A binder for this site on an NmrA family transcriptional regulator from Actinomycetes faces a mixed surface. Helices rich in alanine, leucine and other nonpolar residues lie beside charged side chains and exposed backbone, so the binder must cover nonpolar area without leaving polar groups stripped of water and unpaired.

Target sequence: MGRLGARTAGRRRPFGDVGVPVIDPADIAEVAAACLLDDRHHGGVYELTGPETITPRGQTEAIAAALGSPVRFHDLTRAEARAAMARSMPVELADDTLDILGSPSPAEVRVSPDVRRVLGRDPRPFADWTARHVAAFR

Starting minibinder, 66 residues: GKSLKEKYKEIVLEILESEIQTKEEVKEYFEKKVDEEEFKKFKKKIGKPIILNLLKKRLIIKYLLS

A model of the two together, with the target as the first chain:
């Protein structure tokens, strides 16, 4: 299941220099499991983020480091990204996603303490995610 | 074997990696994966804001990580 092949086609992403604090899905799952098992988290609205902002270009650099070889980055226009996303999702959803990726609000760029508050540990950084998933980029 | 924590972590990861989009679909998925007594205990928790916020963020995460 190579995610197509950062090794062969490079990474094609819009807004290459806009950073958001990407959350590892494993941390989302741990928080959700904690909330299902423990009533101490009653009624809370949590914002789940990774430990630091990272740009699509920075993600590509982390993947290249994990692979041990360079990975090209292709900074798509919004229109190019929208067309690519529409192949696999409704265009309204693509537009909502692109709004966040290109013009995140202050709340969307803020690094949140909520993973630490719920789990008692810092959230996993993107580099940890790349290490676990590096095979998908070969 | 698996602890309840690991069981529920796995279920949530499966949801995040799937095409499930709605609270109702999330509840249906849990109902299939847990026994009747577990489901009764947790079904109102599945609809809580934290679970719903996960679904809103999932598409951004799948796009960025794919």
């Amino acid at each position: 299941m190579g995610r197509l092949g950062a090794r062969t086609a490079g990474r094609r992403r819009p807004f290459g220099d806009v950073g958001v604090p990407v959350i590892d899905p494993a941390d989302i799952a741990e928080v959700a499991a904690a909330c299902l098992l423990d009533d101490r988290h009653h009624g809370g609205v949590y914002e789940l983020t990774g430990p630091e902002t990272i740009t699509p270009r920075g993600q590509t650099e982390a993947i290249a480091a994990a692979l041990g070889s360079p990975v090209r980055f292709h900074d798509l226009t919004r229109a190019e990204a929208r067309a690519a996303m529409a192949r696999s999702m409704p265009v309204e959803l693509a537009d909502d996603t692109l709004d966040i990726l290109g013009s995140p609000s202050p709340a969307e760029v803020r690094v949140s303490p909520d993973v630490r508050r719920v789990l008692g540990r810092d959230p996993r950084p993107f580099a940890d995610w790349t290490a676990r998933h590096v095979a998908a980029f070969r | 074997g698996k602890s309840l924590k690991e069981k529920y972590k796995e279920i949530v990861l499966e949801i995040l990696e799937s095409e499930i989009q709605t609270k109702e679909e999330v509840k249906e998925y849990f109902e299939k994966k847990v026994d009747e007594e577990e489901f009764k205990k947790f079904k109102k928790k599945i609809g809580k804001p934290i679970i719903l916020n996960l679904l809103k963020k999932r598409l951004i995460i799948k796009y960025l990580l794919s």

All structures and binding outcomes here come from computed models of the complex, not from measurement. Each trial applies one or more swaps to the template, the best design up to that point. Residues belong to the binder unless assigned to the target.

## Trial 1: K9D, F42H, L64A

As modelled, K9D, F42H and L64A together are a large loss for binding. In the template, K9 (helix 1) meets target A29, F42 (helix 3) meets target L36, and L64 (helix 4) lies against target V22 and L101. The variant cannot be placed reliably on the target. Lost nonpolar surface is a plausible cause, but no swap is isolated. The template stays.

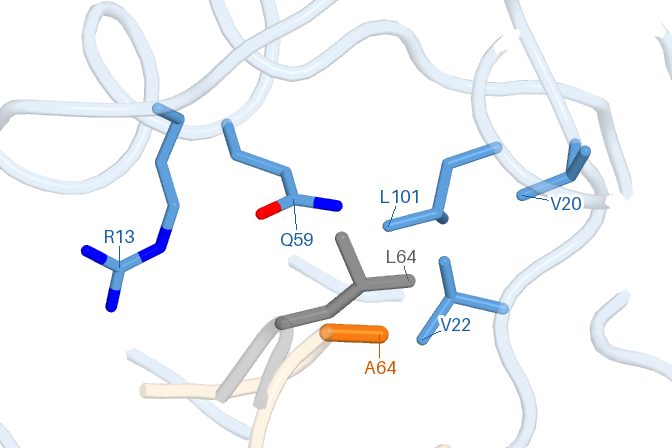
L64A beside target V20, V22 and L101, with the old side chain gray, the new one orange and target residues blue. Here and below, any dashes link polar atoms that lie close in one sampled model; the discussion ignores those that don't recur across predictions.

## Trial 2: L54F, L64I

For L54F with L64I, both in helix 4, the model expects binding to rise. L54 touches target I28, whereas the larger F54 also reaches target A32 and L48, perhaps filling this nonpolar patch better. I64 retains the leucine's contacts, and L65 gains a backbone hydrogen bond to target R3. Both swaps enter the template.

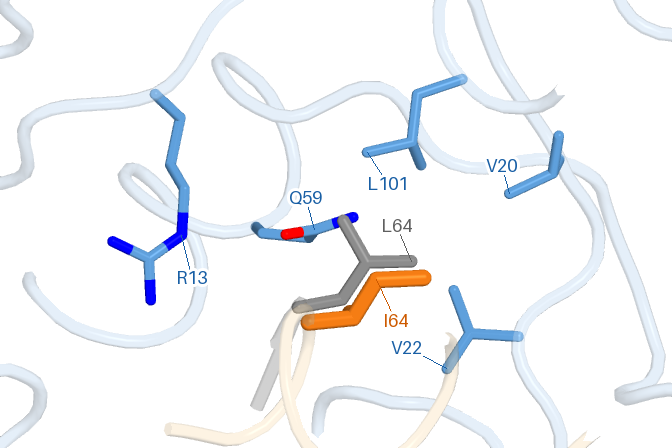
L64I with target V20, V22 and L101.

## Trial 3: F42D, K48R, I51W

Relative to the template, predicted binding deteriorates with F42D, K48R and I51W. D42 only grazes target L36, which the phenyl ring covers, and a carboxylate is probably a poor neighbour for leucine. In the loop, K48 brushes target H42 and G43, and I51 brushes target L36; neither replacement holds a contact. The swaps are discarded.

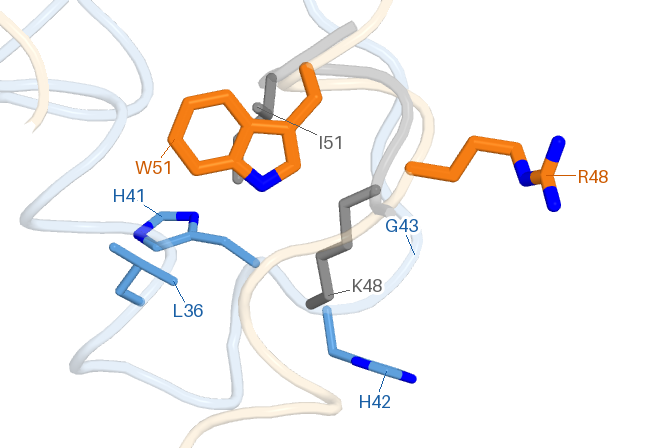
K48R and I51W near target L36, H42 and G43.

## Trial 4: N53L, Y63H

N53L with Y63H amounts to a predicted loss for binding. Loop residue 53 trades a glancing contact with target Y46 for packing against target L48. H63 retains target M85 and L101 but loses the tyrosine's contacts with target R13 and P14, including the backbone hydrogen bond to R13. The smaller ring may not span this site. Neither swap is kept.

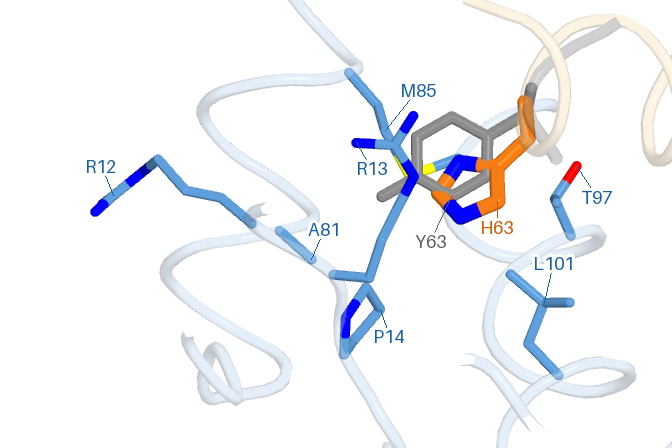
Y63H among target R13, P14, M85 and L101.

## Trial 5: I15A

For I15A, the model expects binding to fall sharply. Neither residue at this helix 1 position holds a target contact, yet L13 leaves target A29 and F30 leaves target L36. The effect is presumably indirect, with isoleucine supporting the binder's own helix packing. I15 remains.

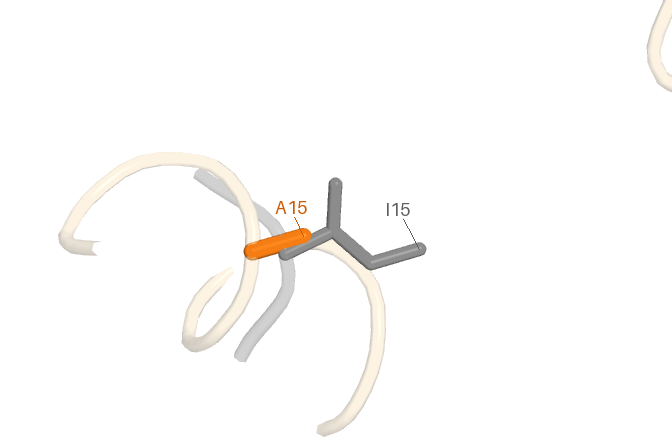
I15A, with no target residue near enough to draw.

## Trial 6: N53A, K57S

With N53A and K57S, computed binding is weaker than the template's. K57 in helix 4 forms a salt bridge with target E47 and a hydrogen bond to the backbone of target L48. The short, neutral serine does neither, which likely contributes, while A53 gives up only a faint contact with target Y46. The template is unchanged.

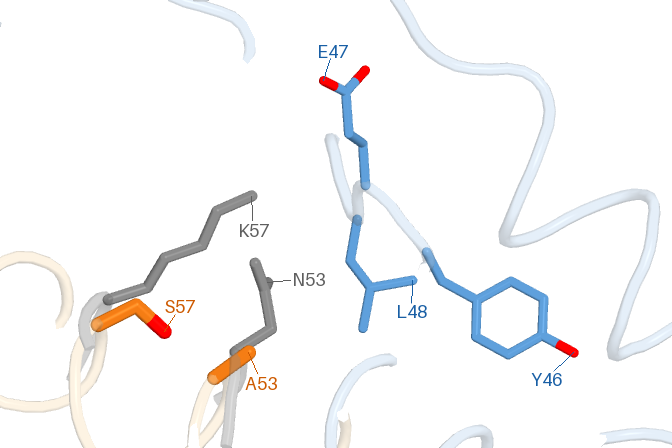
K57S and N53A beside target Y46, E47 and L48.

## Trial 7: L59K

In the model, L59K is a gain for binding. L59 in helix 4 rests on target M89 and L93, whereas K59 retains only target L93, and I50 loses target C35. These contacts do not explain the gain, although lysine may suit an interface edge by turning its charge toward water. K59 is carried forward.

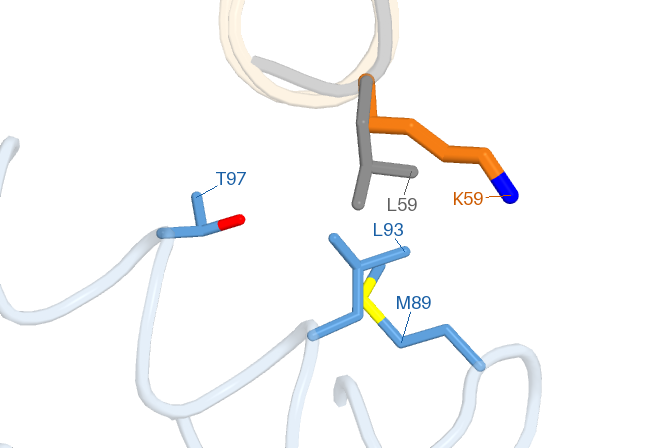
L59K with target M89, L93 and T97.

## Trial 8: E17K, P49G, K57S

For E17K, P49G and K57S, binding is expected to drop steeply. Position 17 in helix 1 has no lasting target contact before or after, G49 newly brushes target G43 and G44, and S57 loses what is now a marginal contact with target E47. These small changes explain little; glycine in place of proline may loosen the loop. None is retained.

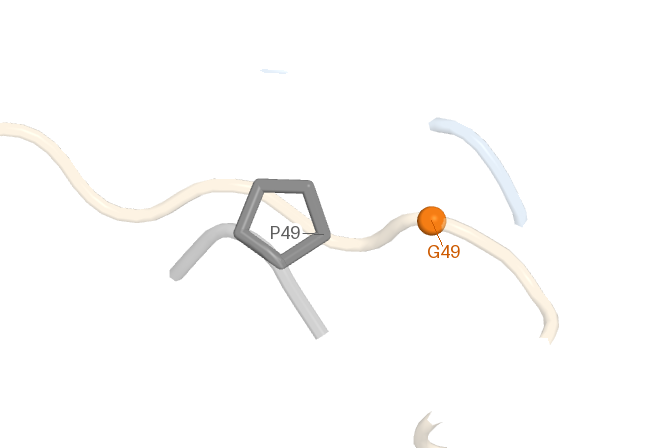
P49G, with the old binder laid onto the new pose and no target residue close enough to draw.

## Trial 9: F30Y

Against the template, predicted binding deteriorates greatly with F30Y. F30 in helix 2 lies against target L36, and Y30 does not sustain that contact. The added hydroxyl may shift local packing in this template, though the size of the loss is unexplained. The swap is not adopted here.

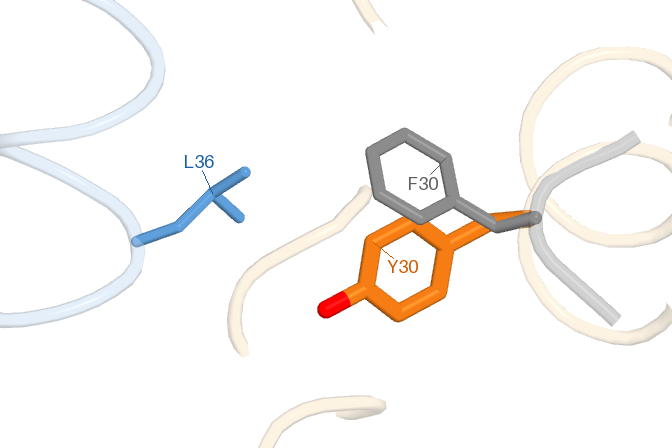
F30Y next to target L36.

## Trial 10: V12I, L52K, I61M

Together, V12I, L52K and I61M are a predicted gain for binding. In helix 1, I12 adds target A33 to the valine's contacts with target A29 and A32. Loop position 52, previously disengaged, now meets target E47, and both K52 and I50 hydrogen-bond to target Y46, backbone to backbone. That pairing suggests a better seated loop rather than a need for lysine's charge. Position 61 in helix 4 moves from target I23 to P25. All three swaps join the template, their contributions unresolved.

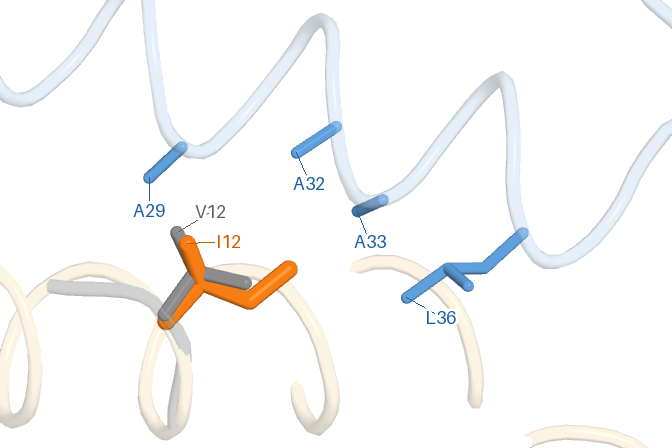
V12I facing target A29, A32, A33 and L36.

## Trial 11: F30Y, K45F

For F30Y with K45F, the model expects binding to rise. K45 in helix 3 touches target L36, hydrogen-bonds to the backbone of target C35 and L36, and pairs with target D39. F45 instead covers target A32, C35 and L36, suggesting that nonpolar burial can repay the lost polar bonds. Position 30 skims target L36 before and after. Trial 9 points to K45F as the likelier source, but it uses a different template. Both swaps are kept.

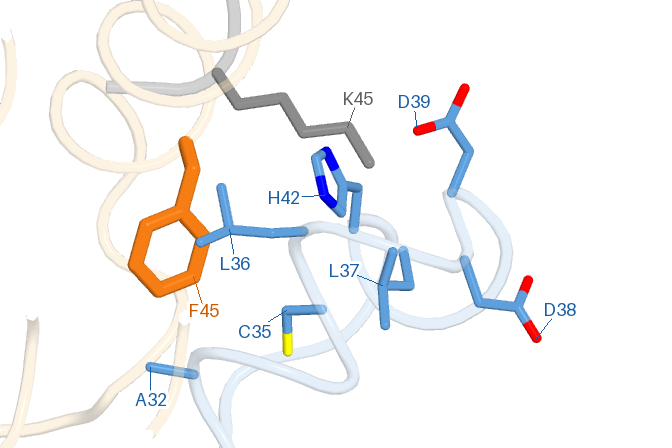
K45F with target A32, C35, L36 and D39.

## Trial 12: E17L

Relative to the template, modelled binding deteriorates sharply with E17L. E17 only grazes target P25 and H133, while L17 settles against that proline. Farther away, I50 loses target H42 and K52 loses target V45, but other contacts form, so the cause is unclear. E17 stays.

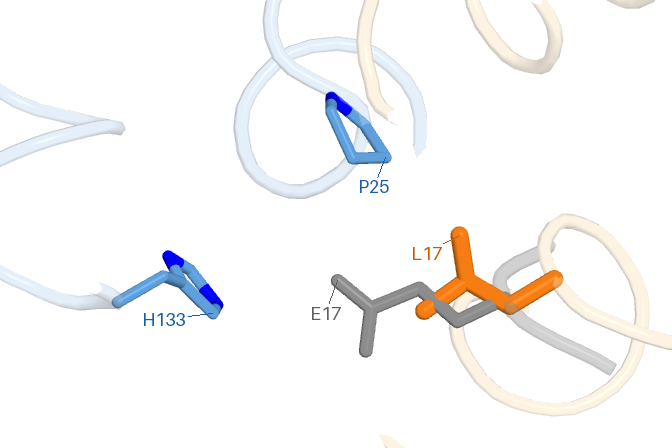
E17L near target P25 and H133.

## Trial 13: L16Y, L65D

L16Y with L65D is a large computed loss for binding. L16 in helix 1 spans target P25, I28 and A29, but Y16 retains only the proline. L65 in helix 4 sits against target P25, F126 and W129, but D65 retains only the tryptophan. Both swaps bring polar groups to nonpolar surface, a probable mismatch, and both are dropped.

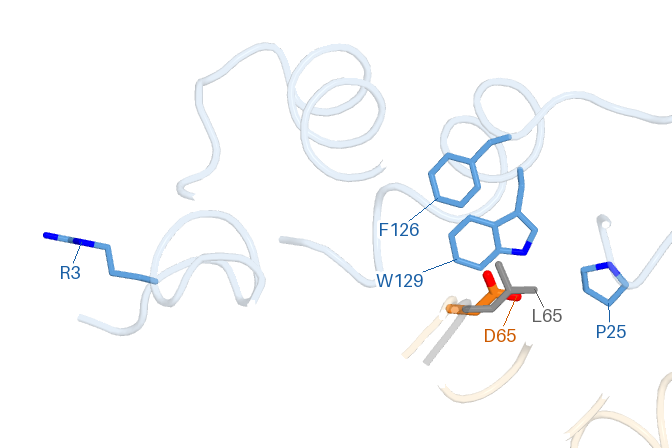
L65D among target R3, P25, F126 and W129.

## Trial 14: L16F, F42V

For L16F with F42V, the model expects a steep fall in binding. F16 keeps target P25 and I28 but loses A29, and the smaller V42 scarcely reaches target L36. F45 also comes away from its patch. Both replacements are nonpolar, so shape appears to matter as well as polarity. The template stands.

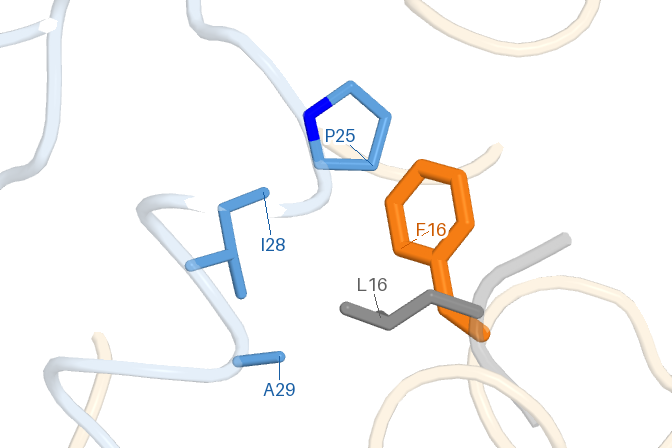
L16F against target P25, I28 and A29.

## Trial 15: M61Y, Y63F, S66Q

With M61Y, Y63F and S66Q, predicted binding falls far below the template's. Y61 leaves target V22 and I23 for W129, while F63 keeps the tyrosine's contacts except target T97. Terminal Q66 loses the serine's hydrogen bonds to target R11 and R13. Bulkier residues at 61 and 66 may unseat the chain end. None is carried forward.

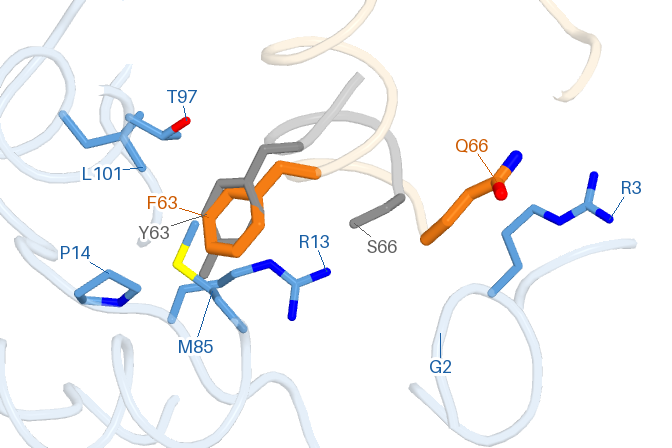
Y63F and S66Q with target G2, R13, P14 and T97.

## Trial 16: K5E, L13E

As modelled, K5E with L13E is a major loss for binding. In helix 1, position 5 keeps target L37, while position 13 shifts from target P25 to A29. In the loop, I50 loses its backbone pairing with target Y46. A carboxylate facing nonpolar surface may displace the binder. Both swaps are set aside.

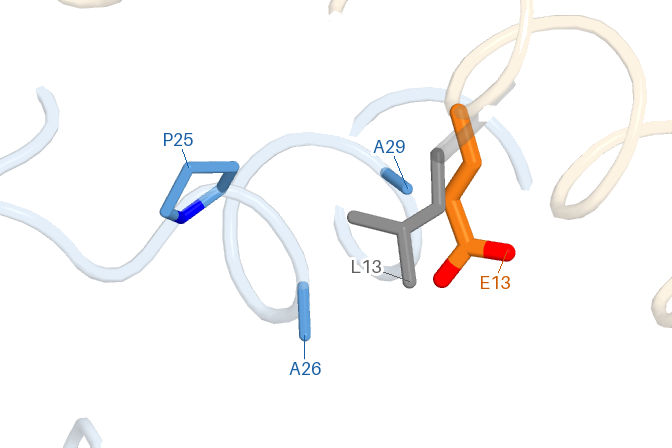
L13E beside target P25, A26 and A29.

## Trial 17: I51M, K57T

For I51M with K57T, binding is expected to fall greatly. M51 loses the isoleucine's contact with target L48. T57 meets target I23, P25 and I28 in place of E47 and L48, forfeiting the salt bridge. I50 also detaches from target Y46, suggesting that the loop loses its seating. The template keeps I51 and K57.

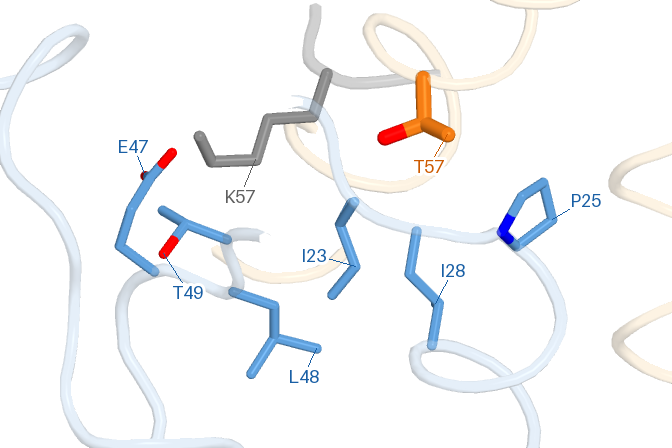
K57T with target I23, P25, I28, E47 and L48.

## Trial 18: L16M, Y63I

Compared with the template, computed binding deteriorates severely with L16M and Y63I. Of the leucine's partners, M16 retains only target I28. I63 lies against target M85, M89 and T97, losing target R13, P14 and L101. A branched aliphatic side chain apparently lacks the ring's reach. Neither swap is adopted.

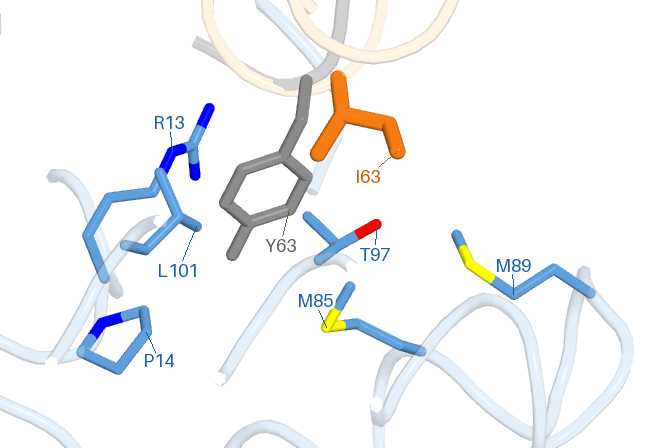
Y63I among target R13, P14, M85, M89 and T97.

## Trial 19: F54E, Y63R

F54E with Y63R is a large predicted loss for binding. In the template, F54 lightly touches target I28, and Y63 bridges from target R13 and P14 to M85, T97 and L101. The variant has no trustworthy placement from which to read contacts. Charge at these largely nonpolar sites is a likely burden, and the template is retained.

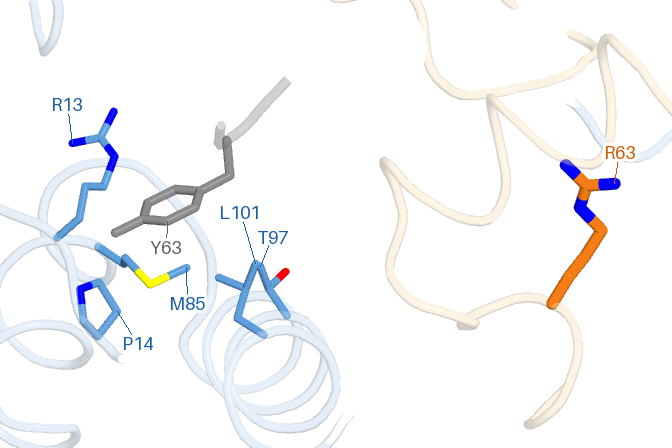
Y63R laid onto the earlier design's pose, with target R13, P14, M85, T97 and L101.

## The resulting design

The best design is that of trial 11, carrying V12I, F30Y, K45F, L52K, L54F, L59K, I61M and L64I. Its interface is confidently modelled, and its predicted binding is far better than that of the start.

Final sequence: GKSLKEKYKEIILEILESEIQTKEEVKEYYEKKVDEEEFKKFKKFIGKPIIKNFLKKRKIMKYILS

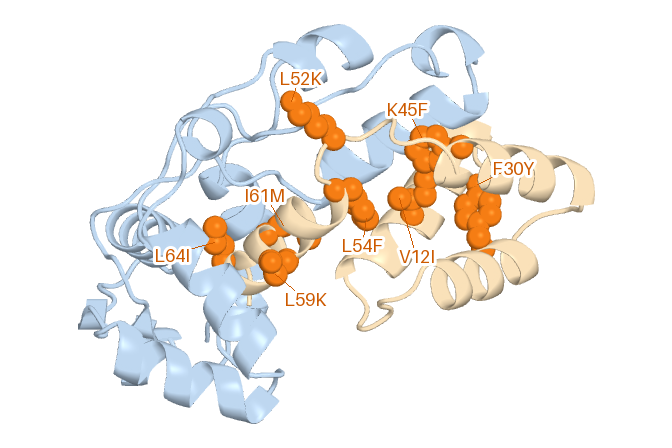
The final complex, with the target pale blue, the binder pale orange and side chains that differ from the start as orange spheres.

The predictions favor close nonpolar cover of the target helix from P25 to L37: aliphatic residues at binder positions 4, 12, 13 and 16, and aromatic rings at 8, 42 and 45. They also favor a loop whose backbone at 50 and 52 pairs with target Y46, with lysine at 57 to reach target E47 and lysine over leucine at 59. At the chain end, the favored design places tyrosine at 63 between target P14 and M85, nonpolar side chains at 60, 61, 64 and 65, and serine at 66, with backbone hydrogen bonds to target R3, R11 and R13.

The predictions disfavor alanine at 15 and leucine at 17, although neither position is central to the interface. Less certainly, because these swaps come in combinations, they argue against acidic residues at 13, 42, 54 and 65, shorter side chains at 57, and replacing L16 or Y63.